# Binder design review: DUF5659 domain-containing protein

The target is a DUF5659 domain-containing protein from Desulfuromonadia.

Target sequence: MKTFETESIDLAAFLTAAGNPPTVYLKPNASRALFEFTETEELREAIVSYERGAALPAKKLLTTRSALYREASRVVREGGGR

Starting minibinder: GFTREQRRHARRIVRAIRRSGRLSGAAQLAIRALEDEDPERFLLYLQAGLRRALRQRVLGRSPDYRDLKASLN

Predicted starting complex, target first:
């Protein structure tokens, strides 16, 4: 199974809001979170759409980003895992 | 897949992208397409993933991009 990882919370929020939930974990030897997704054809299409300026409802995007930020912060504080 | 010359050009393009420091999601997909020997997807993702300014800095002086694009139409 192929995975796609990104440190970008903006991209991760877009992908999550588009229906592709990530796994959030601590980047090895860093104090930064990584967002891991299953690399499906749907995910690849969403990544291209994001780069081309696709629109999403603003509240949905911002709410999703906030939730991912809290999850990423929690993972970093706990030293990795969740 | 890639011919030998196309692969050489694609690898040089990827090296230039990596030296620029930041990889967009589409640039990461382009690198994956090179590994998967899929030149049409490589060009698609490369064009989608590079902003105009980065495209000019990485690709604008690159004969590799011109040659690769021409060979694929």
């Amino acid at each position: 199974m192929k995975t796609f990882e990104t440190e970008s919370i903006d991209l991760a929020a877009f992908l999550t809001a588009a229906g592709n939930p990530p796994t959030v974990y601590l980047k090895p030897n860093a104090s930064r979170a990584l967002f891991e997704f299953t690399e499906t054809e749907e995910l690849r299409e969403a990544i291209v759409s994001y780069e081309r300026g696709a629109a999403l409802p603003a509240k949905k995007l911002l709410t999703t980003r906030s939730a991912l930020y809290r999850e990423a912060s929690r993972v970093v504080r706990e030293g990795g895992g969740r | 897949g890639f011919t030998r010359e196309q692969r050489r050009h694609a690898r040089r393009i990827v090296r230039a992208i990596r030296r620029s420091g930041r990889l967009s999601g589409a640039a990461q997909l382009a690198i994956r397409a090179l590994e998967d020997e899929d030149p049409e997807r490589f060009l698609l993702y490369l064009q989608a993933g590079l902003r105009r300014a980065l495209r000019q800095r990485v690709l604008g002086r690159s004969p590799d991009y011109r040659d690769l694009k021409a060979s694929l139409n």

All structures and binding outcomes here are computed predictions, not laboratory measurements.

## 1. R51A

The starting design is the first reference, and R51A shortens its Arg51, a helix 3 residue with no stable target contact. If the change goes ahead, the reference is predicted to be roughly matched as a binder. Ala51 does not engage the target either, which probably explains the tie. The change is not kept.

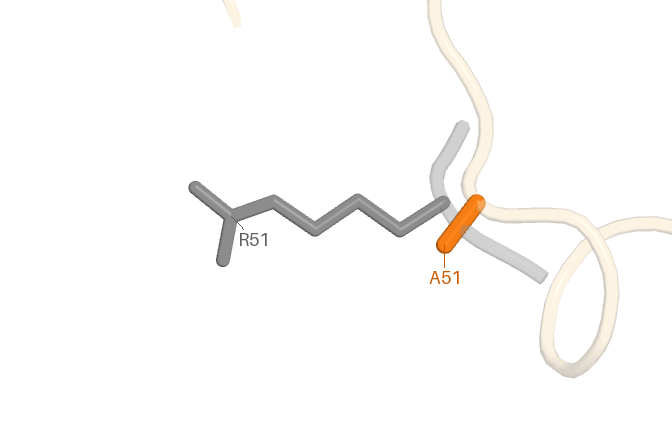
R51A, with the old side chain gray and the new one orange; target residues, blue in other close-ups, are too distant to appear. Dashes in these pictures mark polar contacts in a single prediction; the text goes by what most predictions agree on, which may be fewer bonds.

## 2. L29W, R32E, G49I

Binder Leu29 rests against target Arg44 and Ile47, and binder Gly49 grazes Glu51. Binder Arg32 sits near Lys2, hydrogen-bonds to the Thr3 backbone and forms a salt bridge with Glu39.

With these changes in place, the binder is expected to bind far worse, and the reference stays. No reliable pose emerges. Added bulk or repulsion between Glu32 and target Glu39 could be responsible, but the effects cannot be separated.

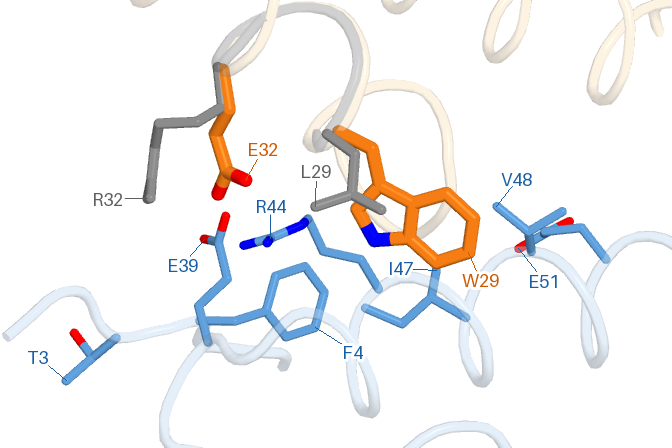
L29W and R32E laid onto the earlier pose, among target residues including Thr3, Glu39, Arg44 and Ile47.

## 3. D36W

Binder Asp36, in helix 2, pairs with target Lys2. I read D36W as a non-event for predicted binding, and it is not kept. Trp36 lies against target Arg44, so new packing may offset the lost salt bridge. Binder Arg22 also comes near the like-charged target Arg32.

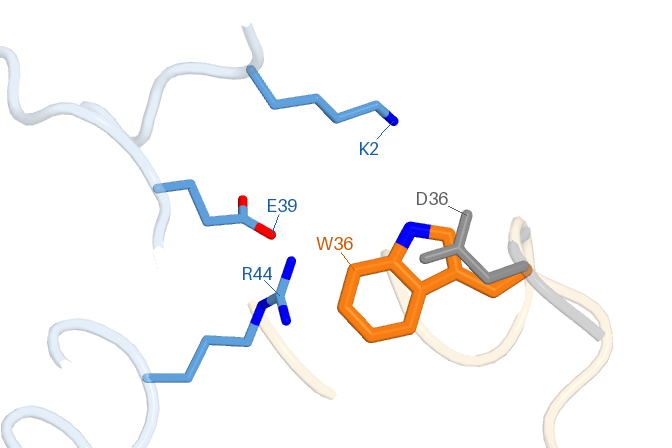
D36W with target Lys2, Glu39 and Arg44.

## 4. L29W, R41Y

Aromatic rings replace binder Leu29, which contacts target Arg44 and Ile47, and binder Arg41, which pairs with target Glu41 close to Arg44. Against the target, this variant is predicted to perform far worse than the reference and is dropped. Its placement is uncertain, so crowding at position 29 and a lost charge pair are only possible explanations.

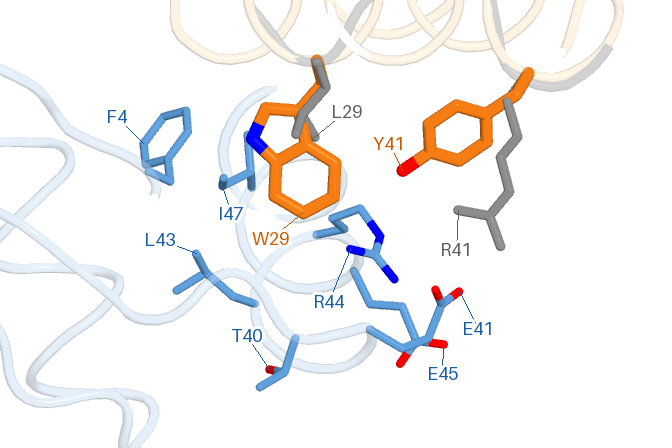
L29W and R41Y laid onto the earlier pose, near target Phe4, Glu41, Arg44 and Ile47.

## 5. A48I

Binder Ala48, in helix 3, only brushes target Val48, Glu51 and Arg52. Following A48I, the binder is expected to bind about as tightly as the reference. Ile48 packs against target Val48 and Glu51, so there seems to be room for it, but the extra contact brings no evident benefit. Alanine stays.

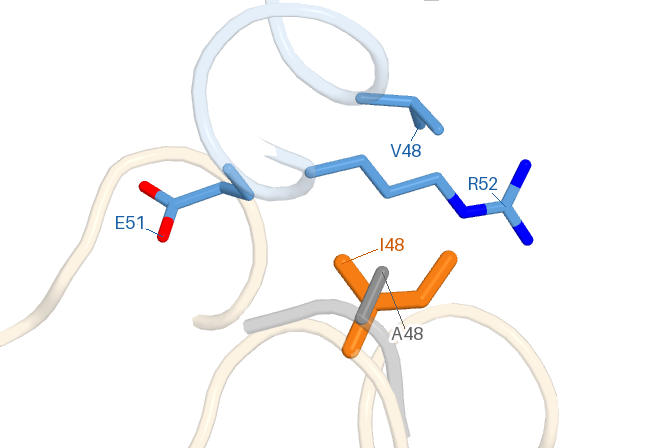
A48I with target Val48, Glu51 and Arg52.

## 6. D36N, R41K, A48L

This variant alters binder Asp36 and Arg41, the salt-bridge partners of target Lys2 and Glu41, along with the lightly touching Ala48. If it goes ahead, the reference is predicted to be the better binder, so nothing carries forward. The complex cannot be modelled with confidence. Neutralizing one charge and shortening another's reach may weaken both pairings, though Leu48 could also contribute.

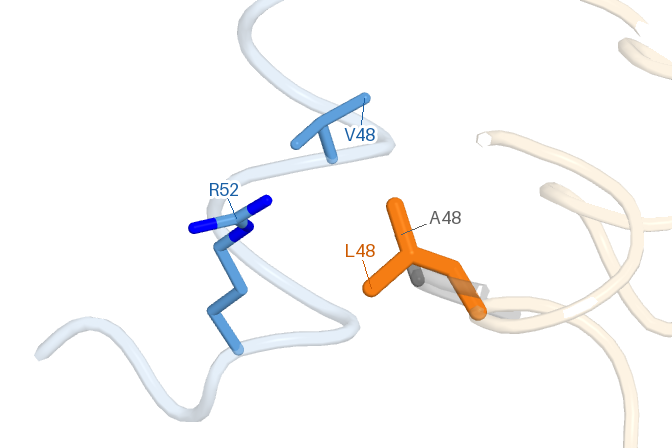
A48L with target Val48 and Arg52.

## 7. G25D, D36N, L46V

Binder Gly25, in helix 2, skims target Phe4, Leu11, Ile47 and Glu51. Binder Asp36 pairs with Lys2, while Leu46 has no consistent target contact.

With these changes in place, modelled binding is far worse, and the variant is set aside. No dependable pose is found. Asp25 is a plausible culprit, since it would push a charge toward hydrophobic residues and another acid, but it is not tested alone.

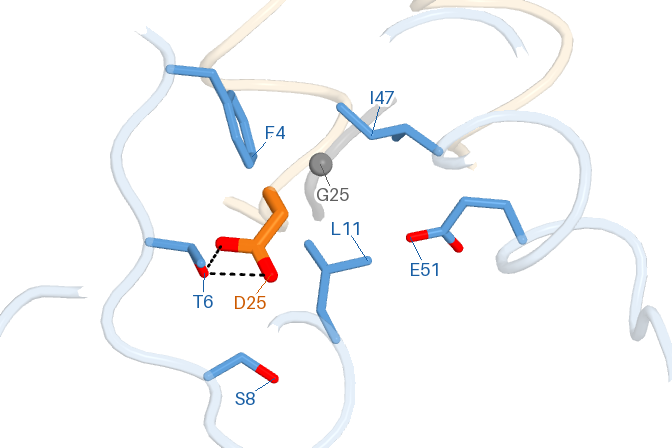
G25D with target Phe4, Thr6, Ser8, Leu11, Ile47 and Glu51.

## 8. D38Q, R51A, V58S

Binder Asp38 lies in a loop, Arg51 in helix 3 and Val58 in helix 4, none in steady contact with the target. As I see it, the combination is a predicted gain for binding, and it becomes the reference.

The new residues also lack stable contacts, and binder Arg22 approaching target Arg32 offers no explanation. R51A alone is neutral, which suggests that the gain needs at least one of the other changes.

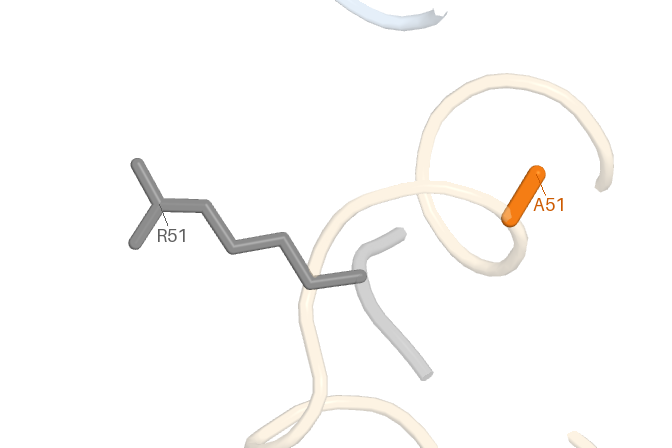
R51A, with the old binder laid onto the new pose and no target residue near enough to draw.

## 9. L23I, G49H

Binder Leu23 is a loop residue without a lasting target contact, and Gly49 in helix 3 just reaches target Glu51. This variant is predicted to perform better than the reference, and both changes carry forward.

Ile23 remains unengaged and His49 still only grazes Glu51. Elsewhere, binder Gln28 gains a hydrogen bond to the target's Glu5 backbone, while binder Ala48 and Ala51 settle against target Val48 and Arg52, respectively. The benefit may therefore come indirectly, from how the helices sit.

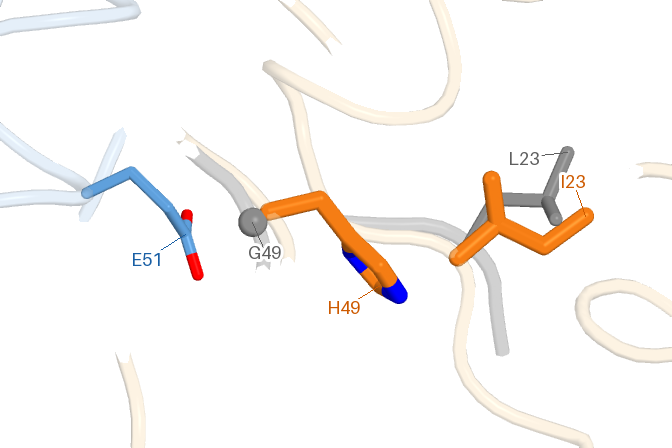
G49H and L23I with target Glu51.

## 10. H49N

A smaller amide replaces the ring of binder His49, which lightly touches target Glu51. Following H49N, the binder is expected to bind much less tightly, so histidine stays.

Asn49 has no stable target contact. Binder Arg55 loses its salt bridge to Glu51, and binder Ala51 leaves target Arg52. Binder Arg52 now packs and pairs with Glu51, apparently without compensating. His49 may help position its neighbours.

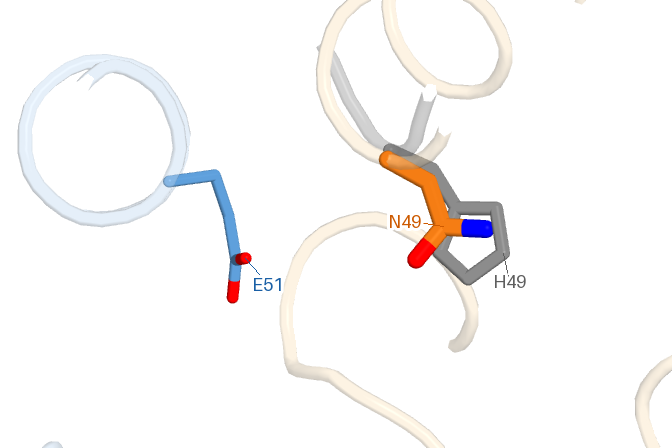
H49N with target Glu51.

## 11. Q28D, A48V, R55F

Binder Gln28 lies against target Phe4 and bonds to the Glu5 backbone, Ala48 meets target Val48, and Arg55 pairs with target Glu51. If these changes go ahead, the reference is predicted to be much the better binder, and it is retained.

The variant has no trustworthy pose. Since position 48 tolerates isoleucine in the starting design, suspicion falls more on the short, charged Asp28 and the uncharged Phe55.

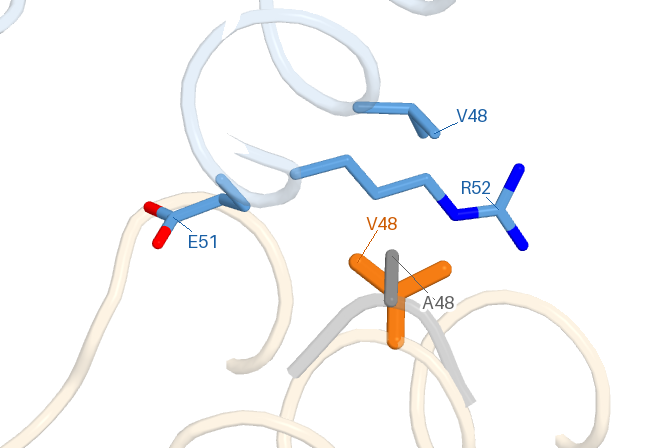
A48V with target Val48, Glu51 and Arg52.

## 12. L54E

Binder Leu54, in helix 4, makes no regular contact with the target. With L54E in place, the binder is predicted to bind better, and this becomes the reference. Glu54 makes none either, so contacts do not explain the gain. It might stabilize the helix by pairing with nearby binder arginines.

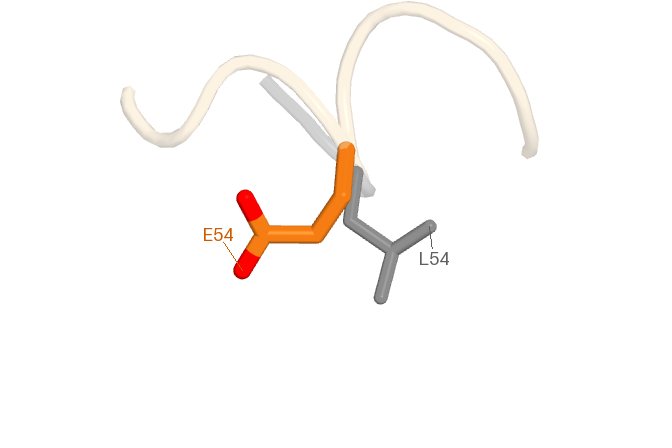
L54E, with no target residue close enough to show.

## 13. R41Y

Binder Arg41 forms a salt bridge with target Glu41 while lying near the like-charged Arg44. To my eye, R41Y is a loss for predicted binding, and it is dropped. Tyr41 finds no steady partner, and binder Leu29 loses the contact it has with target Phe4 in the reference. The salt bridge seems to outweigh any repulsion from Arg44.

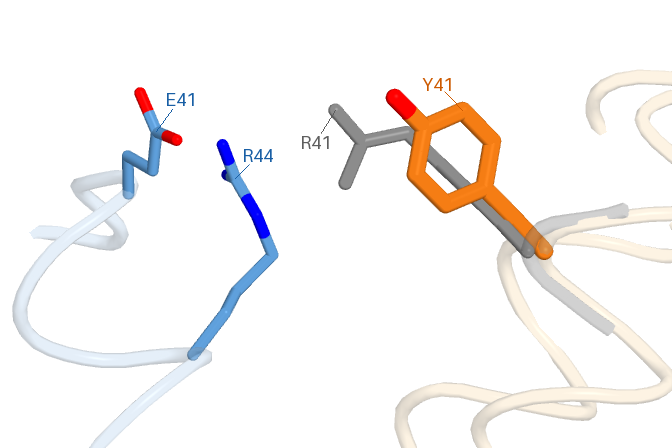
R41Y with target Glu41 and Arg44.

## 14. R32V, D36T, A51L

Binder Arg32 holds target Glu39 and the Thr3 backbone, Asp36 pairs with target Lys2, and Ala51 rests on target Arg52. Against the target, this variant is computed to perform worse than the reference and is not kept.

Val32 only brushes Lys2 and Glu39, Thr36 grazes Lys2, and Leu51 keeps the Arg52 contact. Binder Ala26 and Leu29 lose their packing on Glu51 and Phe4, respectively, and binder Ala48 shifts from Val48 to Glu51. Because D36W is tolerated, losing Arg32 seems the likelier cause.

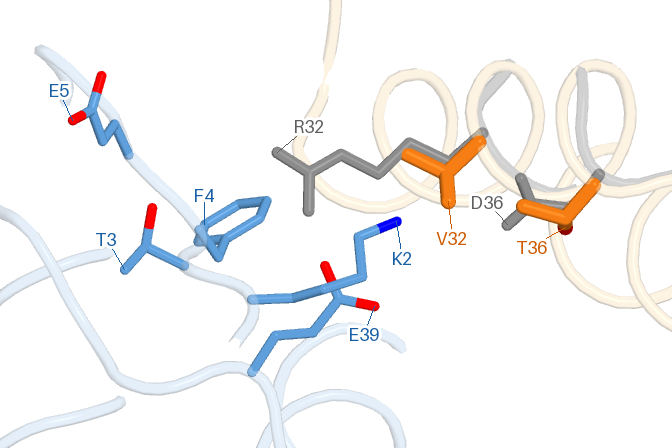
R32V and D36T with target Lys2, Thr3, Phe4, Glu5 and Glu39.

## 15. R55L

Binder Arg55 reaches from helix 4 to form a salt bridge with target Glu51. Following R55L, the binder is expected to bind far less tightly, so arginine stays. Leu55 has no lasting target contact, and binder Ala51 comes off target Arg52. The same interactions vanish with H49N, suggesting that they anchor this end of the interface.

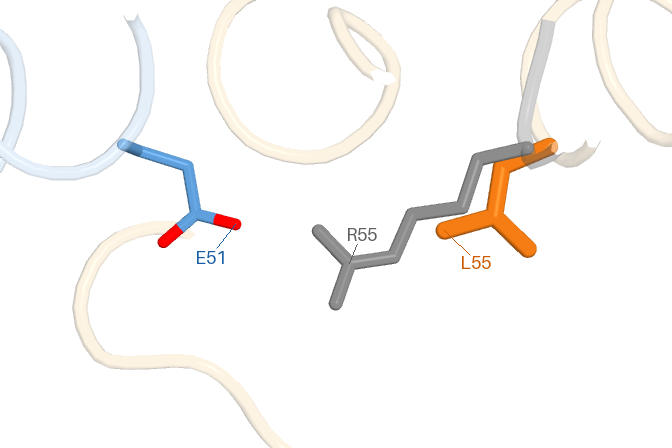
R55L with target Glu51.

## 16. L29F, R32V, R52H

Binder Leu29 nestles among target Phe4, Arg44 and Ile47, and Arg32 engages Thr3 and Glu39. In this reference, the binder's loop residue Arg52 also pairs with target Glu51.

If these changes go ahead, the reference is predicted to remain the better binder by far, so they are dropped. No convincing pose results. The larger ring and the loss of both arginines' charge pairs could each contribute.

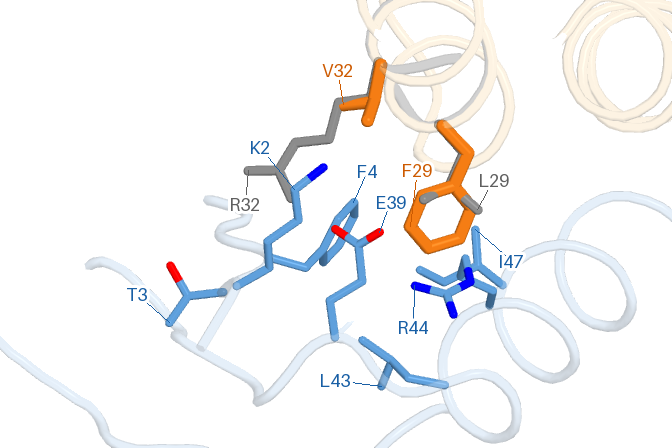
L29F and R32V laid onto the earlier pose, near target Thr3, Phe4, Glu39, Arg44 and Ile47.

## 17. R32N, R52Q

Neutral amides replace binder Arg32, which contacts target Thr3 and Glu39, and binder Arg52, which pairs with target Glu51. With both in place, predicted binding is far worse, and the reference stands.

Asn32 hydrogen-bonds to Glu39 but loses Thr3, and Gln52 hardly reaches Glu51. Binder Gln28 loses its Glu5 bond, and binder Ala51 its packing on target Arg52. Polarity alone apparently cannot replace arginine's charge and reach, though neither change is isolated.

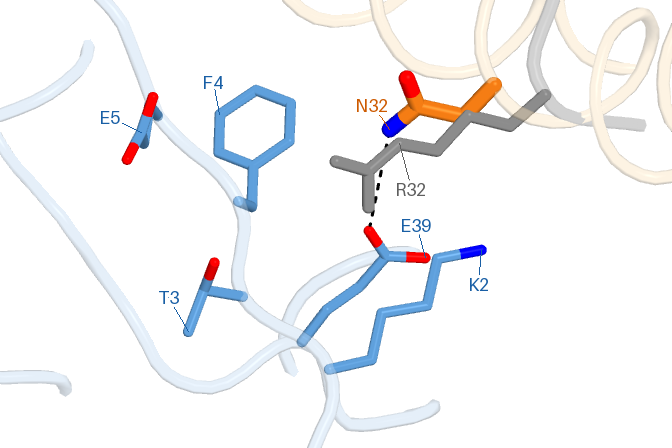
R32N with target Lys2, Thr3, Phe4, Glu5 and Glu39.

## The final design and what the target wants

Variant 12 is the best design. It carries L23I, D38Q, G49H, R51A, L54E and V58S, has a confidently modelled interface, and is predicted to bind far better than the start.

Final sequence: GFTREQRRHARRIVRAIRRSGRISGAAQLAIRALEDEQPERFLLYLQAHLARAERQRSLGRSPDYRDLKASLN

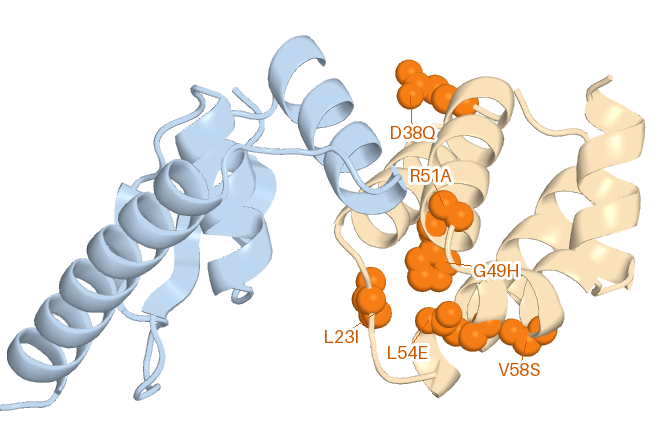
The final complex, with the target pale blue, the binder pale orange and side chains that differ from the start as orange spheres.

The predictions favor long, positive side chains facing the target's glutamates: binder Arg32 at Glu39, Arg41 at Glu41, and Arg52 and Arg55 at Glu51. Single changes support Arg41 and especially Arg55, whereas the evidence for Arg32 and Arg52 comes from combinations. The pairing of binder Asp36 with Lys2 appears replaceable, at least by tryptophan packing.

Between these charges, the favored design keeps binder Leu29 against Phe4, Arg44 and Ile47, Gln28 bonded to the Glu5 backbone, and Tyr45 on Val48. Alanines at binder positions 26, 48 and 51 supply close packing, and histidine is strongly preferred to asparagine at 49 despite its light contact.

The predictions argue against removing the interface arginines. Aromatics at binder position 29 and aspartate at 25 or 28 also look risky, though each appears only alongside other changes. Every predicted gain comes from positions with little or no prior target contact, which favors preserving the central contacts and varying the residues around them.